A minibinder against a Flavobacteriaceae esterase/lipase/thioesterase family protein

Our target is an esterase/lipase/thioesterase family protein from Flavobacteriaceae, possibly just one domain of it, with this sequence: MTITKHIILEEKHKKPIVTDVFYTNNNTPKPVIIFCHGYKGFKDWGAWDLMAEAFASAGYFFIKFNFSHNGGTVEQPIDFPDLEAFGNNNYTKELDDLEAVIDWIYKSSEFENNLDKTNINLIGHSEVVAL

We start from this 94-residue minibinder: QPLSAAELFYLSNGGKSAFLSVEYDPKTKTVRFTLESGKGKISKTMIRTMARFAALALARALEEDDDDDDDDDFSPESIKKNAKDFEKAVDALQ

Folding the sequences together gives this model.
Amino acid sequence: MTITKHIILEEKHKKPIVTDVFYTNNNTPKPVIIFCHGYKGFKDWGAWDLMAEAFASAGYFFIKFNFSHNGGTVEQPIDFPDLEAFGNNNYTKELDDLEAVIDWIYKSSEFENNLDKTNINLIGHSEVVAL
Amino acid sequence: QPLSAAELFYLSNGGKSAFLSVEYDPKTKTVRFTLESGKGKISKTMIRTMARFAALALARALEEDDDDDDDDDFSPESIKKNAKDFEKAVDALQ
């Protein structure tokens, strides 16, 4: 299993998107998973590496990333060291970030032999708030 | 955070979608996997892999929270078996 963490997607008008990929490097185009962490979350929350390993072992090219304004930084992608970014986050920024990750998949020469960019699956996470 | 008493995952591929919830009831010591279909059908492999992941993540969370050797019927092995039984039920429906 190949794991590449801390891939930095640069955005001219936004903070960077820090990204991890998990996959079997066998030159087989695989269905892609893009995992989107929930509100007040981040890519390195405790269970997400287990998810990435499970999907990579099941034959997926698995991608997880920090939203640019989730409050993390390149230097500290865990927790919320950048409270100003966290407070300025909104759904429009998150949709733009997801578009940037998808665009990165389409442009990638490094991973193109291991992913099928015509088969992109999204997984979103939310905690259910009890009413 | 480790998995809590209720976690919700949204799964989508193009026009297809589903919601998978994983619930732990501490009173009955059971894990419930609930699949609610949206549009179309999400692949069986994706659903199976999510269930397996959720079982493993919950088992790890319970080991960290309780090191008591009380012979409890809610164990990591029991969780993995329940996830496999759910996968078989999903296969039978599709």

Every structure and every effect on binding described here comes from a prediction, with no laboratory measurement behind it.

The site has two parts. One is a target strand running from Ile120 to Ala130, which pairs backbone to backbone with the binder's first strand. The other is a largely hydrophobic surface, formed by the target's helical residues Ala47, Trp48, Leu50, Met51, Ala54, Phe55 and Ala58 together with Ile33 and Ile123, and the binder's first helix lies across it. We compare each mutant with the baseline, meaning the best design so far. Substitutions always refer to the binder.

Owing to Phe9Glu, the complex is predicted to weaken greatly. Phe9 projects from the binder's strand and packs against the target's Trp48, Met51 and His125. With glutamate, the binder has no reliable placement. Presumably a charged carboxylate is a poor replacement for a ring in such nonpolar surroundings.

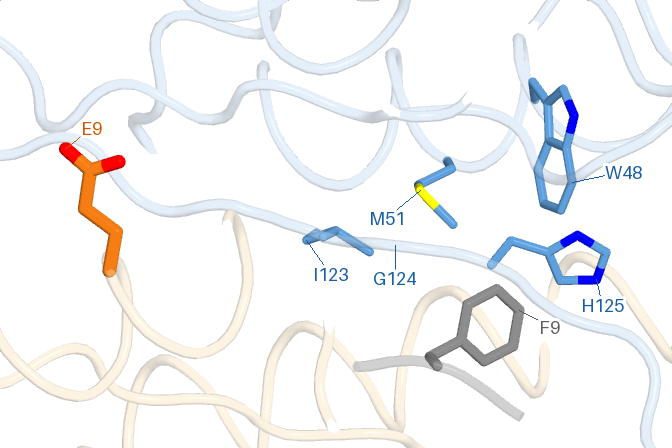
Phe9Glu overlaid on the earlier pose near the target's Trp48, Met51 and His125, with the old side chain gray, the new one orange and target residues blue. In every panel, a dashed line is a polar contact in that particular model; the discussion ignores those that don't recur across predictions.

Against the same baseline, Phe9Ile lowers the predicted affinity. Again the pose is uncertain, so we have no new contacts to read. Isoleucine is hydrophobic, which suggests that this property alone is insufficient: the space among the target's Trp48, Met51 and His125 may need the reach and flat face of a ring.

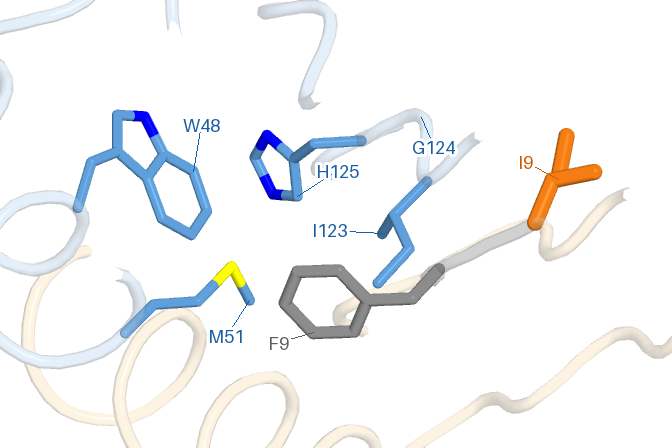
Phe9Ile with the target's Trp48, Met51, Ile123 and His125.

With Met46Leu, modelled binding comes out stronger, and this becomes the baseline. On the binder's helix, Met46 packs against the target's Ile33, Phe55, Asn121 and Ile123, and hydrogen-bonds through its backbone to Tyr60. Leucine keeps all of this except the contact with Ile123. Perhaps a less flexible side chain fills the pocket at a lower cost in ordering.

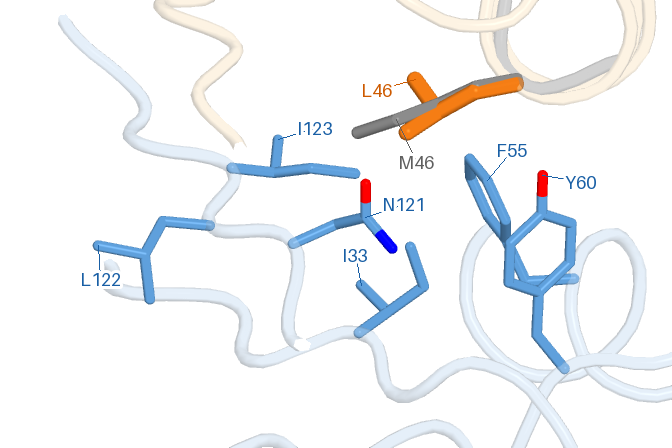
Met46Leu among the target's Ile33, Phe55, Tyr60, Asn121 and Ile123.

Now take mutant Ser12Ile, whose predicted binding is sharply diminished. Ser12 pairs through its backbone with the target's Leu122, and the mutant yields no dependable pose. Isoleucine ordinarily suits a strand and can make the same backbone bond, so its bulk may be the difficulty, though we cannot see a cause.

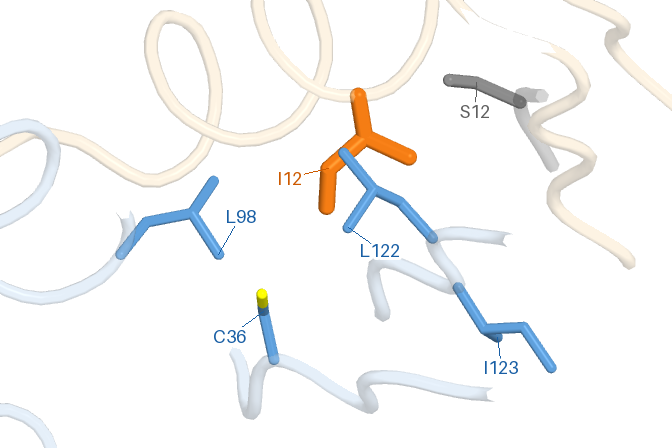
Ser12Ile overlaid on the earlier pose, with the target's Cys36, Leu98, Leu122 and Ile123.

There is reason to expect that Asn13His makes binding weaker. At this end of the binder's strand, Asn13 hydrogen-bonds to the target's Asn119 and Asn121. Histidine keeps the bond to Asn119 and still rests against Asn121, but no longer bonds to it. A small amide seems better shaped to serve both partners.

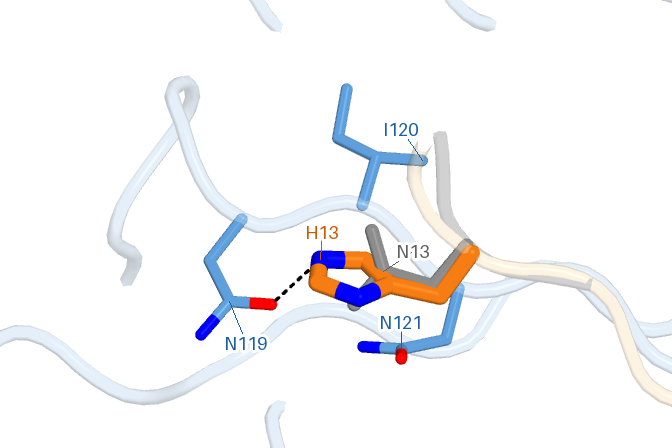
Asn13His beside the target's Asn119, Ile120 and Asn121.

Owing to Gln1Ser, the modelled complex strengthens, and we carry the substitution forward. Gln1 touches the target's Trp45 in the starting design, but it has no consistent contact in the current baseline, and neither does serine. Further along, the binder's Ala6 gains a backbone hydrogen bond with the target's Val128. Any benefit therefore looks indirect.

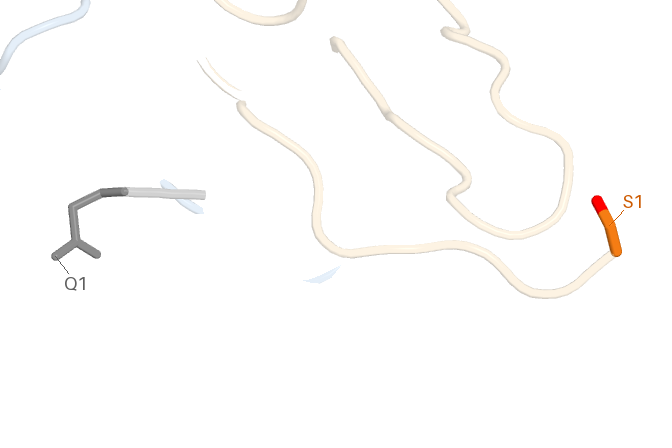
Gln1Ser, with the old binder overlaid on the new pose and no target residue near enough to draw.

Relative to this new baseline, Ala5Val leaves predicted affinity about level. Ala5, early in the binder's strand, only grazes the target's Val128 and Ala130. Valine finds no lasting contact, and the binder's Leu8 stops packing on Val128. The extra bulk brings no evident benefit, so alanine stays.

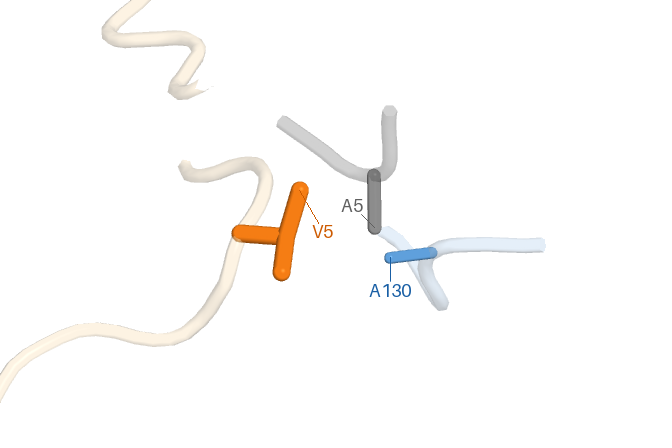
Ala5Val near the target's Ala130, with the old binder overlaid on the new pose.

With Ser12Ile and Thr45Lys together, computed binding comes out weaker. This time Ile12 does hold the backbone bond to the target's Leu122. On the helix, Thr45 packs against the target's Tyr60, while lysine keeps that contact and also reaches Ala58, packing on it and bonding to its backbone. The binder's Leu8 loses its contact with Val128. Both mutants containing Ile12 fare poorly, which casts suspicion on it, but we cannot judge lysine separately. We keep neither.

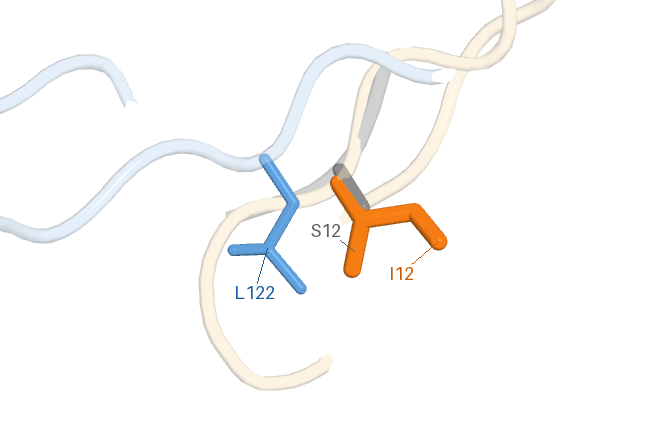
Ser12Ile beside the target's Leu122.

In the mutant combining Leu8Asn and Leu46Tyr, predicted binding is greatly diminished. Asn8 retains the backbone pairing with the target's Ser126 but gives up leucine's packing on Val128, and the binder's Ala6 loses its bond to that same residue. Tyr46 keeps leucine's packing partners, adds Ile123, and bonds to the backbone of the target's Leu122, while the bond to Tyr60 disappears. A large ring may shift the helix in its seat, although either substitution could be responsible.

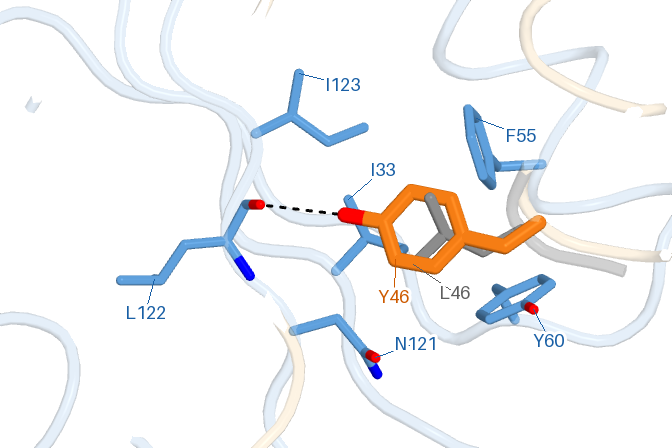
Leu46Tyr among the target's Ile33, Phe55, Tyr60, Asn121, Leu122 and Ile123.

We can expect Met50Gln to make binding much weaker. From the binder's helix, Met50 reaches the target's Met51, Phe55 and Ile123, all nonpolar. With glutamine, no trustworthy pose emerges. The two side chains are similar in length, so the likely trouble is burying an amide where it has no hydrogen-bonding partner.

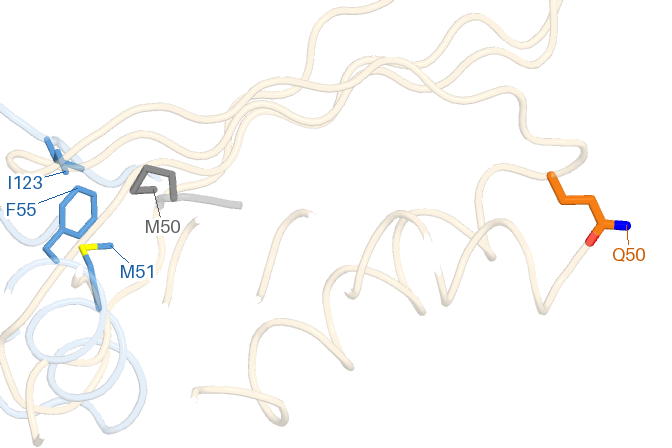
Met50Gln overlaid on the earlier pose, with the target's Met51, Phe55 and Ile123.

With Ala6Lys in place, the complex is predicted to hold about as well as before, and the baseline is unchanged. Ala6 pairs through its backbone with the target's Val128, whereas lysine makes no persistent contact. Apparently this bond near the end of the strand is dispensable.

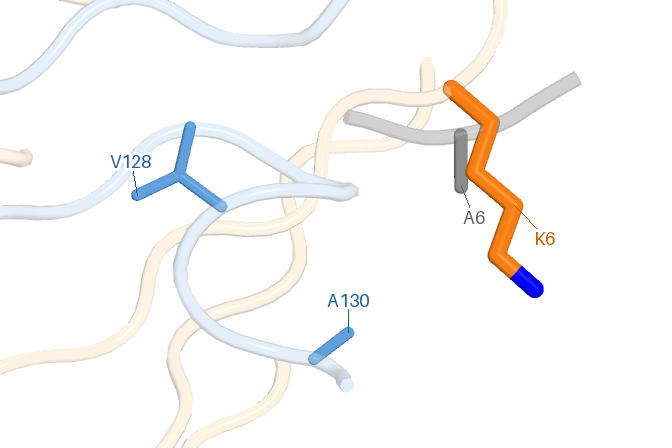
Ala6Lys near the target's Val128 and Ala130.

Compared with the baseline, the combination of Glu7Asp, Met50Ala, Phe53Tyr and Ala57Leu lowers predicted affinity steeply. Asp7 keeps glutamate's hydrogen bond to the target's His125, and Leu57 packs on the target's Trp45, Ala47 and Trp48, where alanine had only skimmed the surface. But Ala50 hardly reaches the target's Phe55. Tyr53 retains only Met51 from phenylalanine's broad contact with the target's Ala47, Trp48, Leu50 and Met51. The binder's Leu8, Leu46 and Thr49 lose packing too. A hollowed-out hydrophobic center is a plausible explanation, but we cannot assign it to one substitution.

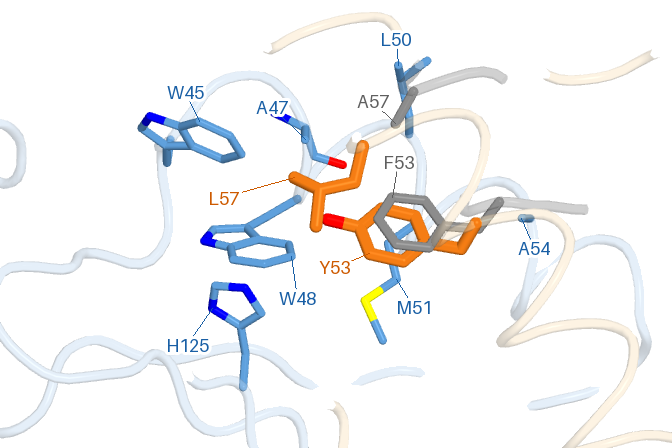
Phe53Tyr and Ala57Leu against the target's Trp45, Ala47, Trp48, Leu50 and Met51.

With Leu8Asp and Phe9Tyr, modelled binding comes out stronger, and both enter the baseline. Asp8 preserves the backbone pairing with the target's Ser126 and packs there instead of on Val128. Tyr9 stays against the target's Met51, Ile123 and His125, reaches Phe35, and hydrogen-bonds to Trp48. Elsewhere, the binder's Arg60 gains a salt bridge with the target's Asp49. Its Glu7 trades the bond to His125 for packing on the target's Trp45, and its Ala6 lets go of Val128. Tyrosine supplies the ring that glutamate and isoleucine lacked, though the credit belongs to the pair.

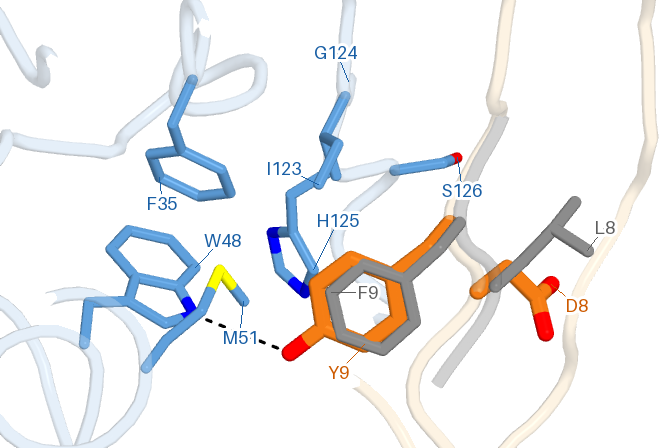
Phe9Tyr and Leu8Asp with the target's Phe35, Trp48, Met51, Ile123, His125 and Ser126.

Next comes mutant Asp72Val, with predicted binding heavily diminished. The position lies in an acidic binder loop, and neither residue makes steady contact with the target. Even so, the bond from the binder's Tyr9 to Trp48 and the salt bridge from its Arg60 both vanish, while its Glu7 regains His125. Local contacts do not explain this; valine may alter the loop and with it the binder's fold.

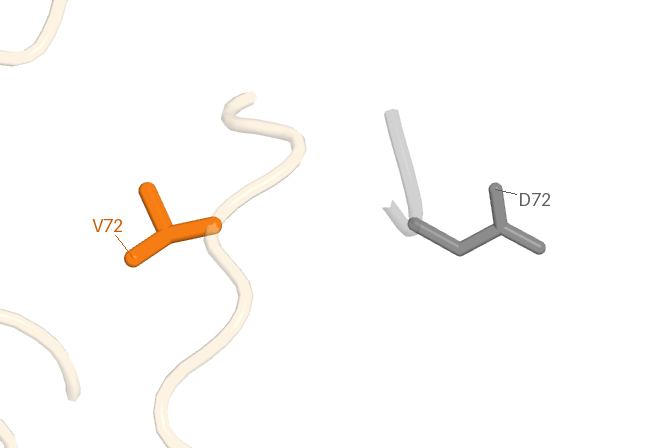
Asp72Val, with the old binder overlaid on the new pose and no target residue within drawing range.

Taken together, Ala5Val, Glu7Asn, Met50Leu and Leu56Glu are expected to make binding stronger, and all become part of the baseline. Val5 now packs on the target's Glu127. Asn7 bonds to the target's His125 in place of glutamate's packing on Trp45, and removes a negative charge that initially sat near Glu127. The binder's Leu50 keeps only Phe55 among methionine's partners, and Glu56 rests on the target's Leu50, which Leu56 merely brushed.

The pairing also lengthens: the binder's Ser4 bonds to the backbone of the target's Ala130, and its Leu3 packs on Val129 and Leu131. The binder's Tyr9 loses Phe35 and its bond to Trp48, and the Arg60 salt bridge goes, so those interactions appear optional. The longer pairing may explain the gain, but no single substitution can claim it, and Ala5Val alone was neutral earlier.

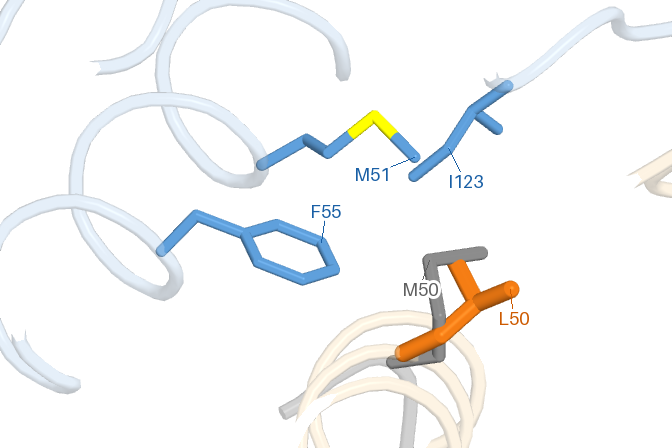
Met50Leu with the target's Met51, Phe55 and Ile123.

After Asp8Asn, the modelled complex stays about as strong, so aspartate remains. Both residues pair through the backbone with the target's Ser126, and the binder's Tyr10 picks up a hydrogen bond to that serine. The charge at position 8 seems unimportant. This also hints that Tyr46 was the larger problem in the earlier double mutant, although the background differs.

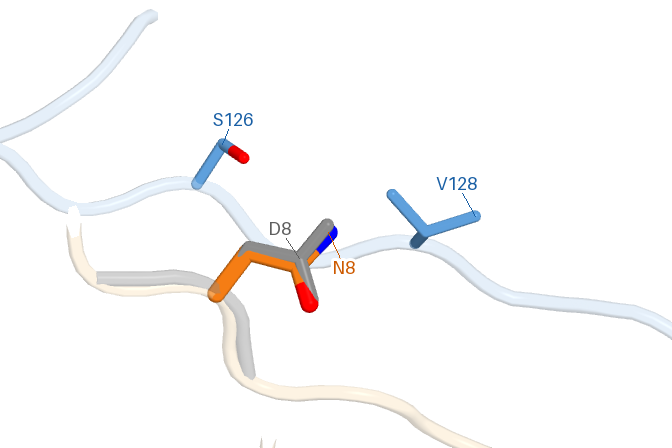
Asp8Asn near the target's Ser126 and Val128.

Set against the baseline, Leu50Phe lowers predicted affinity dramatically. The ring keeps leucine's contact with the target's Phe55 and adds Met51, but the binder's Tyr9 loses its packing on Ile123. Since methionine and leucine both fit here, the likely cause is a wide, rigid ring crowding the space where the binder's helix and strand meet the target.

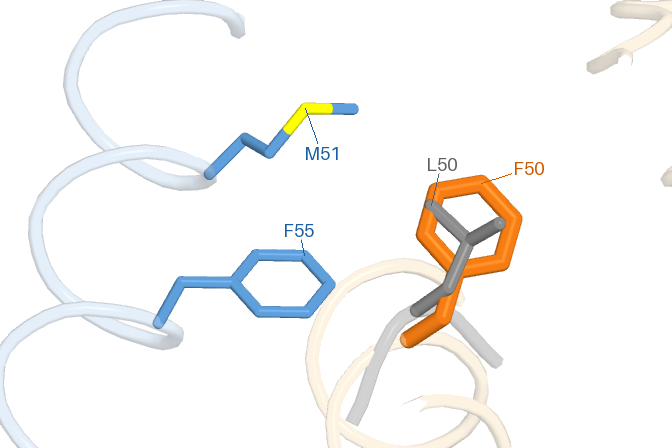
Leu50Phe against the target's Met51 and Phe55.

The best design overall therefore carries Gln1Ser, Ala5Val, Glu7Asn, Leu8Asp, Phe9Tyr, Met46Leu, Met50Leu and Leu56Glu. It is predicted to bind far better than the starting design, with a confidently modelled interface.

Here is its sequence: SPLSVANDYYLSNGGKSAFLSVEYDPKTKTVRFTLESGKGKISKTLIRTLARFAAEALARALEEDDDDDDDDDFSPESIKKNAKDFEKAVDALQ

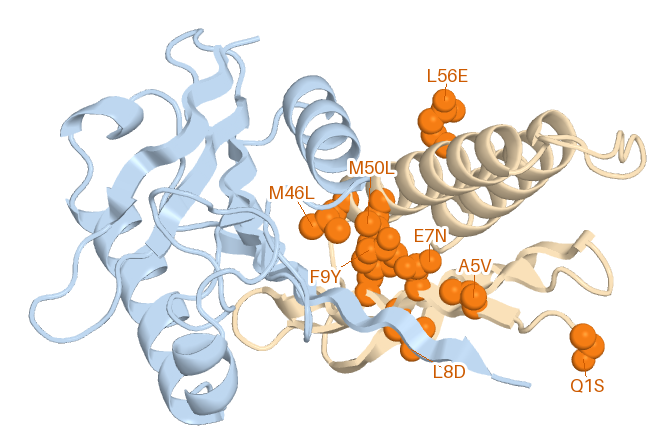
The final complex, with the target pale blue, the binder pale orange and the side chains that differ from the start as orange spheres.

What does this target want? The predictions favor a long binder strand, with positions 4, 6, 8, 10 and 12 pairing with the target's backbone from Ala130 to Leu122. Positions 6 and 8 tolerate some variety, while position 12 does better with serine than isoleucine. They favor an aromatic ring at binder position 9, against the target's Trp48, Met51 and His125, and asparagine at 13, facing Asn119 and Asn121. The best design also offers a neutral hydrogen-bonding side chain at 7 to the target's His125.

On the binder's helix, the predictions favor medium-sized nonpolar side chains such as leucine at 46 and 50, against the target's Phe55, with Thr49 and Phe53 covering the neighboring helical surface. They argue against a charge or a small branched side chain at 9, an amide or a ring at 50, and, less certainly, tyrosine at 46. They also discourage valine in place of the binder's Asp72, even though that position has no steady contact with the target.